# Minibinder substitutions against EthD

The target is the ethyl tert-butyl ether degradation protein EthD from Actinomycetes.

Target sequence: MADKFIQIVFSNPLDGKDDEFNDWYDNVHIPDLLSIPGMLSAQRYNLKDAQIYHAEGSTAPAHRYAVIYEMEGDVNAILGKIQEGVAAGQITMADCLDMSSWQLSFWTARSSEVNA

Starting binder sequence: SQFEREMNSLLKQFPELKKEHEKKVREGMEKGKVAAVEKLIRQLMFLAFTMENNHAAGGSELANEAKSEFKRLLQEAQDIVAS

Structure prediction before any mutation:
Amino acid sequence: MADKFIQIVFSNPLDGKDDEFNDWYDNVHIPDLLSIPGMLSAQRYNLKDAQIYHAEGSTAPAHRYAVIYEMEGDVNAILGKIQEGVAAGQITMADCLDMSSWQLSFWTARSSEVNA
Amino acid sequence: SQFEREMNSLLKQFPELKKEHEKKVREGMEKGKVAAVEKLIRQLMFLAFTMENNHAAGGSELANEAKSEFKRLLQEAQDIVAS
């Protein structure tokens, strides 16, 4: 029985570096991460504008980009492999990523998918 | 704690490394050495992030592993910059 879950990562490029960031993310980072056992799939998202973000008194979203990874197995073992890969120079981290705003979290399904 | 003191000491050395590297680049540092240190700086950025966050979450095994690798790579970068 696979222990399936997702990881959600919110991120920003450094100012003015969106093209480099997206090129690295799409062509280098995701392929590197998907090579790690337990990383099943990845889908990247752009922030979609919405009127509610601009409401008086609201706090605008802090991130322009997100990625959802499907994963299975021991999350700490997978994180350890990513950490090892970066330390060995096998997983390339780009200098256009704003590490100060980088946020990640892991989630398990609470329910089956519910359709309209 | 002793882990926190060592972690903070290592993290303080990282900005100093970046500062010294920038100085050496302005002084005409060899291109191969520039590239090697820049790669190490990106690895160190990631390891600092994971070391700090794993420690804060109580994940001492991953935090210790990140600290050990950070220390090793920091020394490697310092040696290149000094050469």

All structures here are predicted, and the binding outcomes are computed from their interfaces rather than measured.

## Mutant 1

The starting binder, the first baseline, takes three substitutions: arginine 5 to lysine and histidine 21 to phenylalanine in helix 1, and histidine 55 to threonine in helix 2. None of the original residues has a steady target contact.

As far as predicted binding goes, the combination is strongly detrimental. The mutant cannot be placed reliably on the target, and the contacts do not explain why.

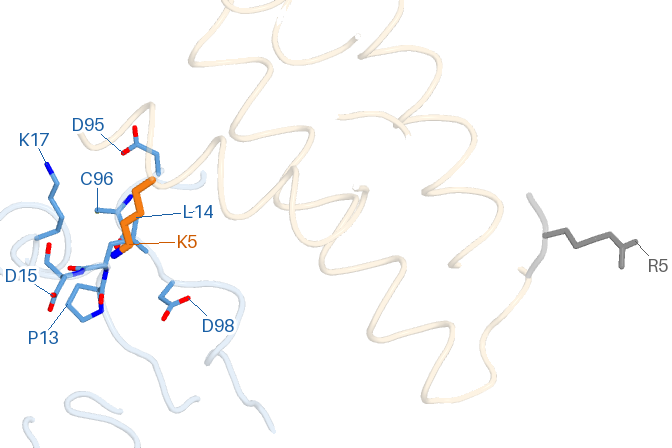
Arginine 5 to lysine, overlaid on the baseline pose with target residues including Asp15, Asp95 and Asp98; the old side chain is gray, the new one orange and the target's residues blue. Throughout, dashed lines are the polar contacts of just the one model drawn; the text goes by what most predictions agree on, which may be fewer bonds.

## Mutant 2

The substitution is methionine 45 to lysine, in helix 2, where the methionine only grazes target Met99.

Relative to the baseline, predicted binding deteriorates. Lys45 also just grazes Met99. Binder Arg42 gains a salt bridge to target Asp95, and binder Leu47 and Arg72 pick up contacts, but binder Thr50 loses its hydrogen bond to target Gln83. That loss may outweigh the gains.

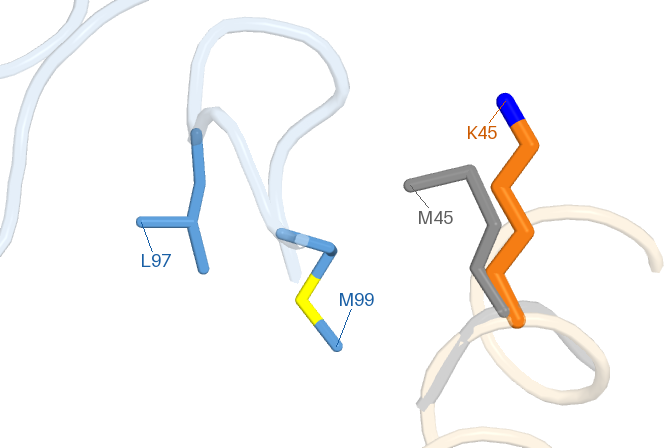
Methionine 45 to lysine, with target Leu97 and Met99.

## Mutant 3

This mutant changes glutamate 69 to leucine in helix 3. The glutamate rests against target Ala87.

With leucine in place, the binder is expected to bind much worse, and its position on the target becomes uncertain. A purely hydrophobic side chain may be a poor neighbor for the target's polar Gln83 and Glu84.

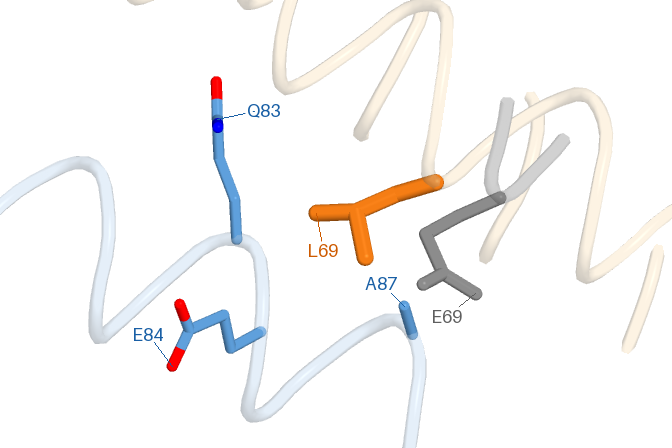
Glutamate 69 to leucine, with target Gln83, Glu84 and Ala87.

## Mutant 4

One turn further along helix 3, the substitution is leucine 73 to methionine. Leu73 also lies against target Ala87.

For modelled binding, the change is detrimental. Met73 keeps the Ala87 contact, and binder Phe49 gains one with target Leu104, so lost contacts are not the explanation. The more flexible methionine may cost more to hold in place.

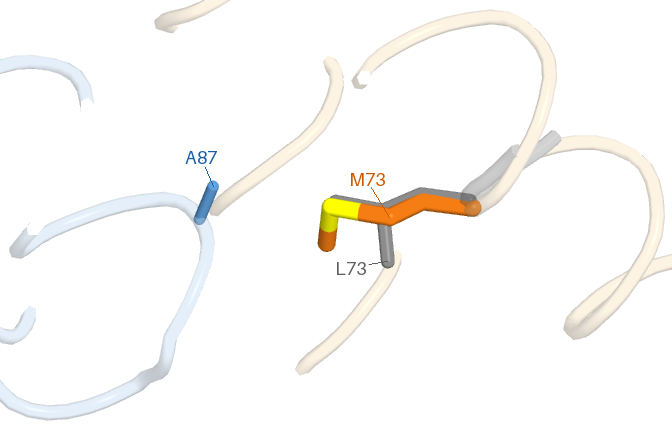
Leucine 73 to methionine, with target Ala87.

## Mutant 5

Here the change is leucine 62 to threonine, in helix 3. Leu62 packs against target Asn76, and its backbone hydrogen-bonds to target Gln83.

Computed binding falls below the baseline, and no dependable bound arrangement emerges. Threonine is shorter and branched at its beta carbon, so it may both pack less well and unsettle the helix.

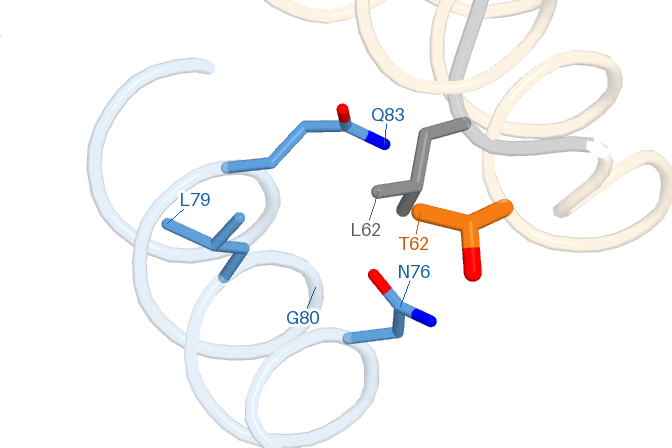
Leucine 62 to threonine, with target Asn76, Leu79, Gly80 and Gln83.

## Mutant 6

This mutant combines methionine 45 to lysine and asparagine 54 to histidine in helix 2 with glutamate 65 to glutamine in helix 3. Met45 only brushes target Met99, while Asn54 and Glu65 scarcely reach target Gln83.

With these in place, the binder is predicted to bind much better, and it becomes the baseline. Lys45 packs against target Met99, His54 hydrogen-bonds to target Gln83, and Gln65 lies on target Gly80 and bonds to its backbone. Binder Arg42 also gains a salt bridge to target Asp95. Since Lys45 alone is unfavorable, the new hydrogen bonds are a likely source of the gain, though neither His54 nor Gln65 is tested alone.

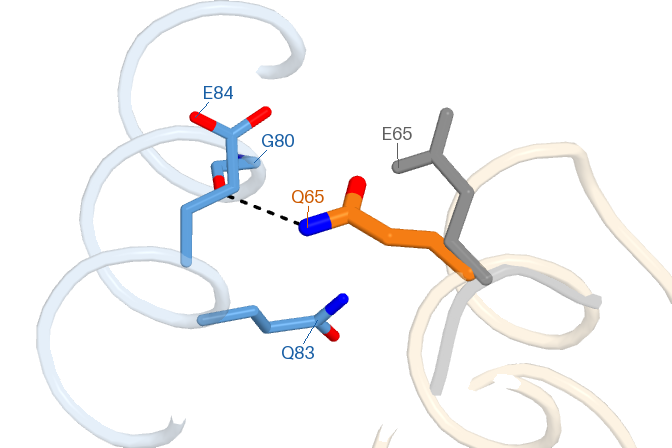
Glutamate 65 to glutamine, with target Gly80, Gln83 and Glu84.

## Mutant 7

The substitutions are glycine 59 to asparagine, in the loop before helix 3, and glutamate 69 to arginine. Gly59 has no steady target contact, and Glu69 rests on target Ala87.

As far as predicted binding goes, the pair is beneficial, and both join the baseline. Asn59 hydrogen-bonds to target Asn76. Arg69 keeps the Ala87 contact and packs against target Glu84, forming a salt bridge with it. The added loop contact or the removal of a negative charge near Glu84 could each contribute.

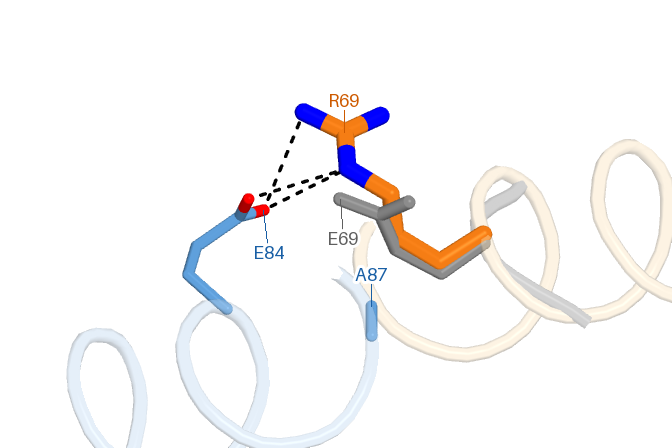
Glutamate 69 to arginine, with target Glu84 and Ala87.

## Mutant 8

Histidine 21 to phenylalanine now appears alone. This helix 1 residue makes no lasting contact with the target.

Relative to the baseline, modelled binding deteriorates. Phe21 makes no lasting contact either, so any cause is probably indirect, perhaps in how the binder's helices pack together.

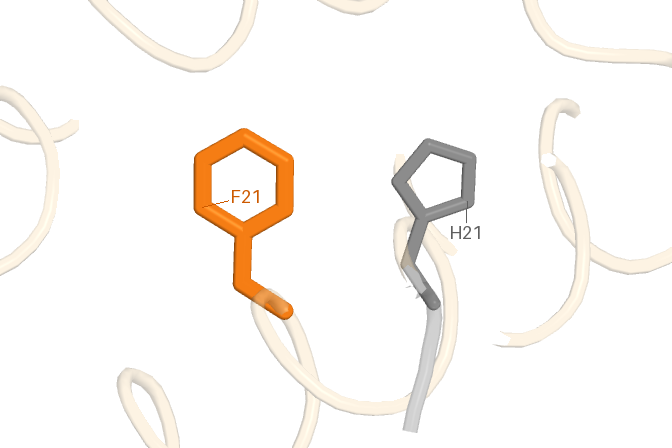
Histidine 21 to phenylalanine, with the baseline binder overlaid on the new pose and no target residue near enough to draw.

## Mutant 9

This mutant carries arginine 42 to lysine and phenylalanine 46 to methionine in helix 2, plus arginine 72 to lysine in helix 3. Arg42 lies against target Ala94 and Asp95, forming a salt bridge with the latter. Phe46 contacts target Gln83, Val86, Met93 and Trp102, and Arg72 grazes target Ala87.

With these changes, the binder is expected to bind far worse. Lys42 keeps the salt bridge without the packing, Lys72 has no steady contact, and neither Met46 nor binder Thr50 packs against Gln83. Preserving charge and hydrophobicity seems insufficient, possibly because the flat guanidinium group and aromatic ring fit better.

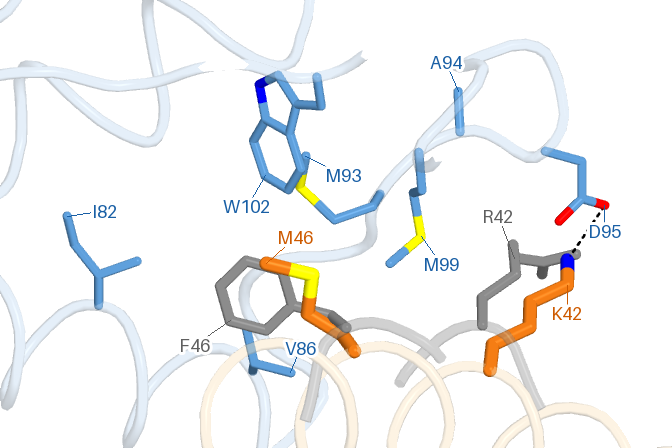
Phenylalanine 46 to methionine and arginine 42 to lysine, with target residues including Val86, Met93, Asp95 and Trp102.

## Mutant 10

The changes are phenylalanine 49 to glutamine, in helix 2, and arginine 72 to methionine. Phe49 covers target Met99, Trp102 and Leu104, whereas Arg72 hardly meets target Ala87.

For predicted binding, the pair is strongly detrimental. Neither new residue holds a target contact, and binder Thr50 loses its bond and packing with target Gln83, although binder Phe46 now reaches Met99. Uncovering the hydrophobic patch is the likelier cause, but the two substitutions are not separated.

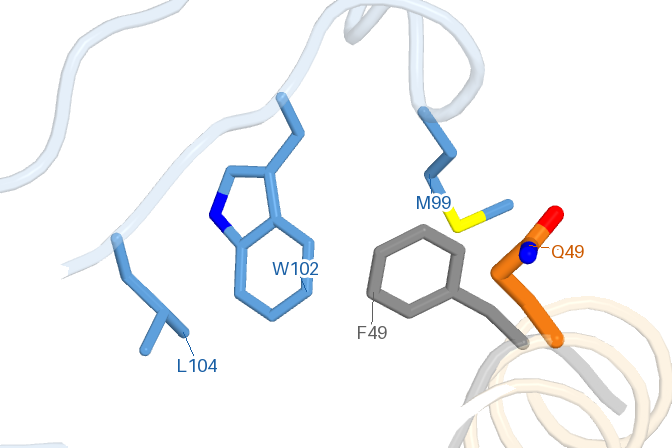
Phenylalanine 49 to glutamine, with target Met99, Trp102 and Leu104.

## Mutant 11

Histidine 54 to tyrosine, arginine 69 to lysine and leucine 73 to isoleucine come together. His54 hydrogen-bonds to target Gln83, Arg69 pairs with target Glu84, and both Arg69 and Leu73 touch target Ala87.

Against the baseline, computed binding deteriorates sharply. Tyr54 trades the hydrogen bond for packing against target Leu79 and Gln83, Lys69 packs without a salt bridge, and Ile73 stays on Ala87. Binder Glu61 gains a bond to target Asn76, but binder Gln43 loses its bond to the Ala87 backbone, and binder Arg42 and Thr50 lose some packing. The new contacts apparently do not make up for those displaced.

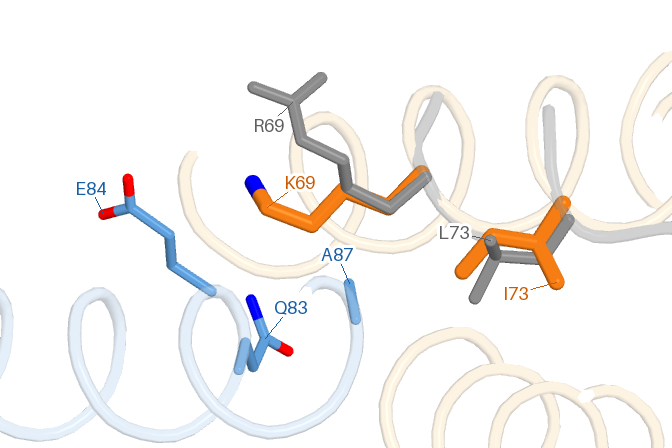
Arginine 69 to lysine and leucine 73 to isoleucine, with target Gln83, Glu84 and Ala87.

## Mutant 12

The substitutions are arginine 42 to isoleucine, leucine 47 to histidine in helix 2, and leucine 73 to arginine. Arg42 engages target Ala94 and Asp95, Leu47 skims target Gln83 and Ala87, and Leu73 rests on Ala87.

With all three in place, the binder is predicted to bind much worse. Ile42 touches target Met93 and Asp95 but cannot form the salt bridge. His47 packs against Ala87 and Arg73 bonds to its backbone, while binder Gln43 loses its own bond there. Binder Thr50 loses its bond to Gln83, and binder Leu62 leaves target Leu79. Both the missing salt bridge and the more polar surroundings of Ala87 may contribute.

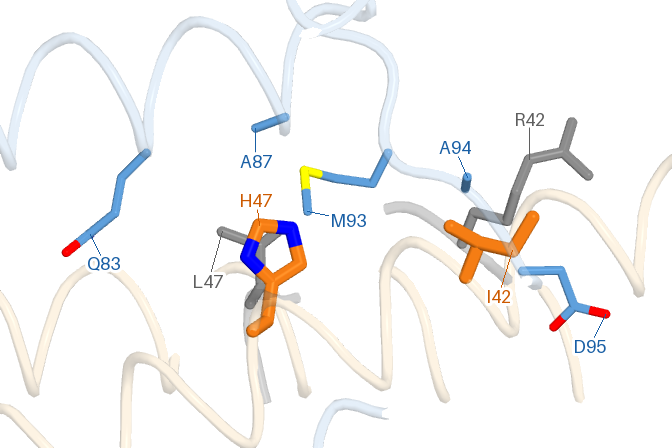
Arginine 42 to isoleucine and leucine 47 to histidine, with target Gln83, Ala87, Met93, Ala94 and Asp95.

## Mutant 13

This mutant changes phenylalanine 49 to leucine, replacing the ring that lies across target Met99, Trp102 and Leu104.

As far as modelled binding goes, the substitution is detrimental. Leu49 keeps Met99 and Trp102 but misses Leu104. Binder Thr50 also loses its packing against target Gln83, and binder Gln65 its hold on target Gly80. Leucine seems to have suitable chemistry but too little reach for this patch.

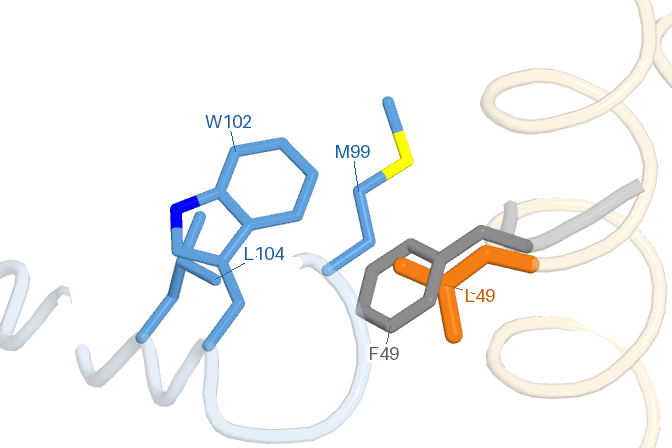
Phenylalanine 49 to leucine, with target Met99, Trp102 and Leu104.

## Mutant 14

The substitution is phenylalanine 46 to isoleucine. The ring sits among target Gln83, Val86, Met93 and Trp102.

Relative to the baseline, predicted binding drops steeply, leaving no trustworthy placement on the target. A smaller, beta-branched side chain probably cannot fill the space the ring occupies.

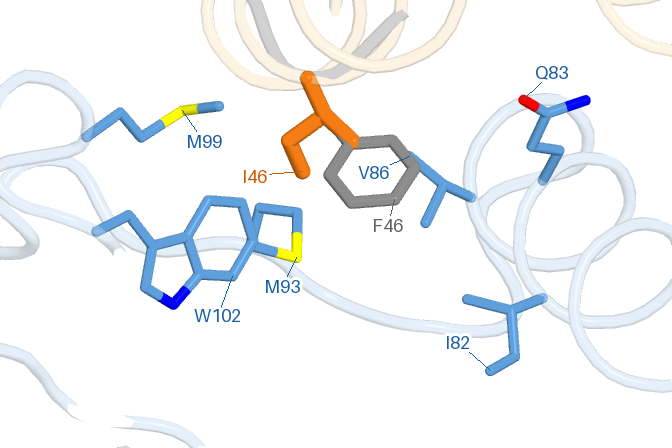
Phenylalanine 46 to isoleucine, overlaid on the baseline pose with target residues including Gln83, Val86, Met93 and Trp102.

## Mutant 15

This mutant combines lysine 45 to isoleucine, asparagine 59 to glutamine and glutamine 65 to methionine. Lys45 lies on target Met99, Asn59 bonds to target Asn76, and Gln65 hydrogen-bonds to target Gln83, Glu84 and the Gly80 backbone.

With this set, the binder is expected to bind far worse. Ile45 still meets Met99, but Gln59 only grazes Asn76, and Met65 scarcely reaches Gln83. Binder Phe46 and Thr50 lose their Gln83 contacts, although the backbone of binder Ala66 gains a bond to it. Loss of the amide hydrogen bonds is a plausible cause.

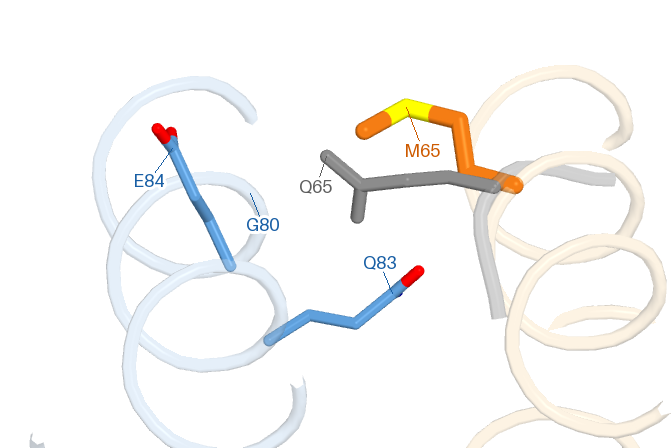
Glutamine 65 to methionine, with target Gly80, Gln83 and Glu84.

## Mutant 16

The change is histidine 55 to glutamate, at a helix 2 position with no steady target contact.

For computed binding, it is strongly detrimental. Glu55 does not engage the target either, so the contacts offer no explanation. Mutant 1 also replaces His55, and the two results could reflect a role in maintaining the binder's shape.

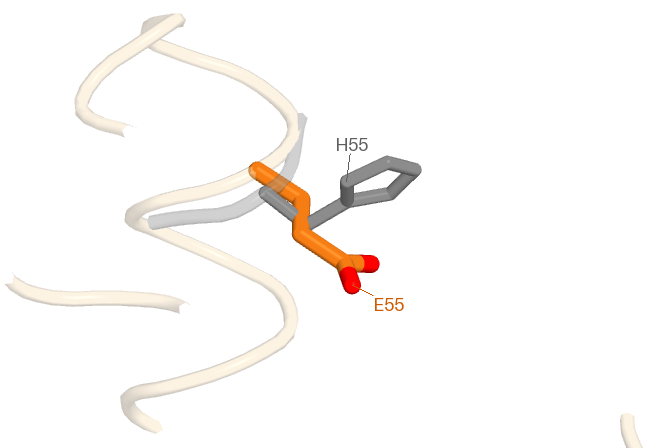
Histidine 55 to glutamate, with no target residue near enough to draw.

## Mutant 17

This mutant changes arginine 69 to histidine. Arg69 packs against target Glu84 and Ala87 and forms a salt bridge with Glu84.

Relative to the baseline, predicted binding improves, and His69 is carried forward. It keeps only the Ala87 contact, and binder Gln65 loses its bond to the target Gly80 backbone, so the contacts do not account for the gain. The salt bridge appears dispensable, and a compact polar ring may be easier to hold in place than a long arginine.

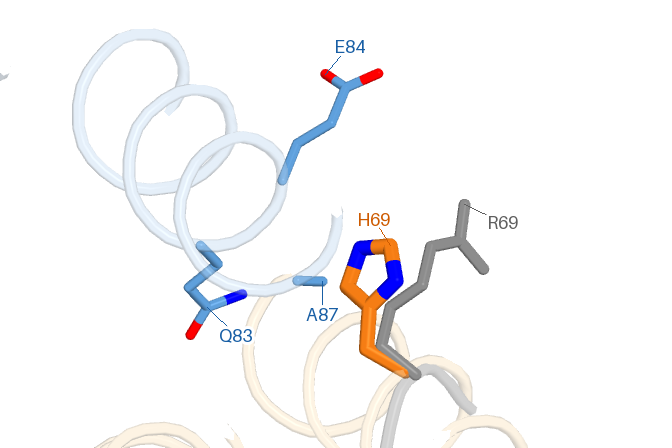
Arginine 69 to histidine, with target Gln83, Glu84 and Ala87.

## Mutant 18

The substitutions are glutamine 43 to tryptophan in helix 2, leucine 62 to asparagine and histidine 69 to tyrosine. Gln43 hydrogen-bonds to the backbone of target Val86 and Ala87, Leu62 lies against target Asn76 and Leu79, and His69 touches Ala87.

With these in place, the binder is predicted to bind much worse, and the complex cannot be modelled with confidence. Tryptophan is unlikely to reproduce the glutamine's bonds, asparagine removes hydrophobic surface and tyrosine adds bulk. Any of these could be responsible.

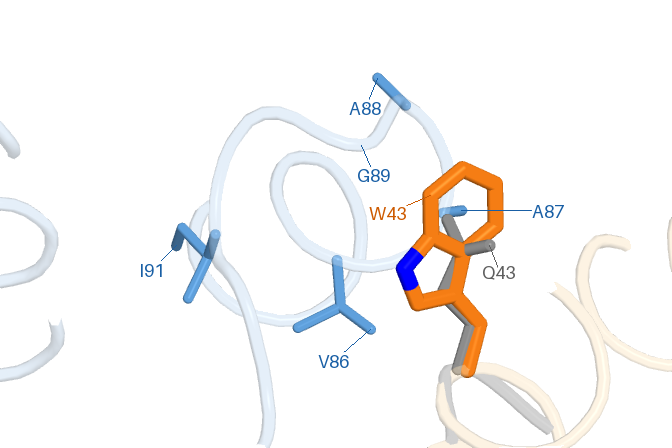
Glutamine 43 to tryptophan, with target Val86, Ala87, Ala88, Gly89 and Ile91.

## Mutant 19

The substitution is alanine 66 to valine, in helix 3, where the alanine makes only glancing contact with target Gln83.

As far as predicted binding goes, it is strongly detrimental. Val66 and binder His69 now press against Gln83, while binder Thr50 loses its hydrogen bond to it. Binder Lys45 comes off target Met99, and binder Leu47 off target Ala87. The added bulk probably crowds Gln83 and shifts helix 2.

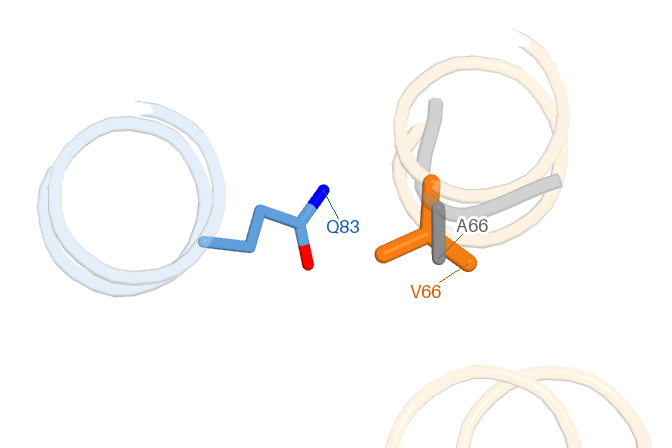
Alanine 66 to valine, with target Gln83.

## What the predictions favor

The best design is mutant 17, which has a confidently modelled interface and is predicted to bind far better than the start. It carries methionine 45 to lysine, asparagine 54 to histidine, glycine 59 to asparagine, glutamate 65 to glutamine and glutamate 69 to histidine.

Final binder sequence: SQFEREMNSLLKQFPELKKEHEKKVREGMEKGKVAAVEKLIRQLKFLAFTMENHHAAGNSELANQAKSHFKRLLQEAQDIVAS

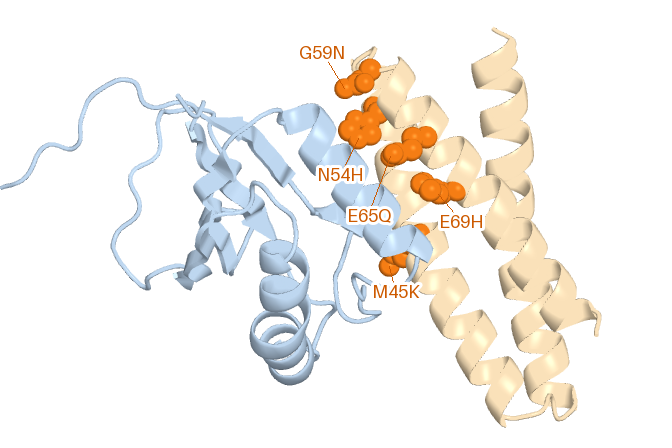
The final complex, with the target in pale blue, the binder in pale orange and side chains that differ from the start as orange spheres.

The predictions favor aromatic rings at binder positions 46 and 49, covering the target's hydrophobic Val86, Met93, Met99, Trp102 and Leu104. Smaller aliphatic replacements fare worse at both. Beside them, binder Arg42 supplies packing and a salt bridge to target Asp95, and binder Gln43 bonds to the target backbone at Val86 and Ala87.

Along the target helix, the favored design offers hydrogen-bonding side chains: Thr50, His54 and Gln65 for target Gln83, and Asn59 for target Asn76. The evidence for these comes from contacts and combined substitutions, as does that for binder Lys45 against target Met99. Leucine is preferred at binder positions 62 and 73, a small alanine at 66, and a polar residue at 69, where histidine does best among those tried.

The predictions argue against shrinking the aromatic residues, crowding target Gln83 or exchanging its polar partners for hydrophobic ones. They also caution against treating binder His21 and His55 as free to vary simply because they lack steady target contacts.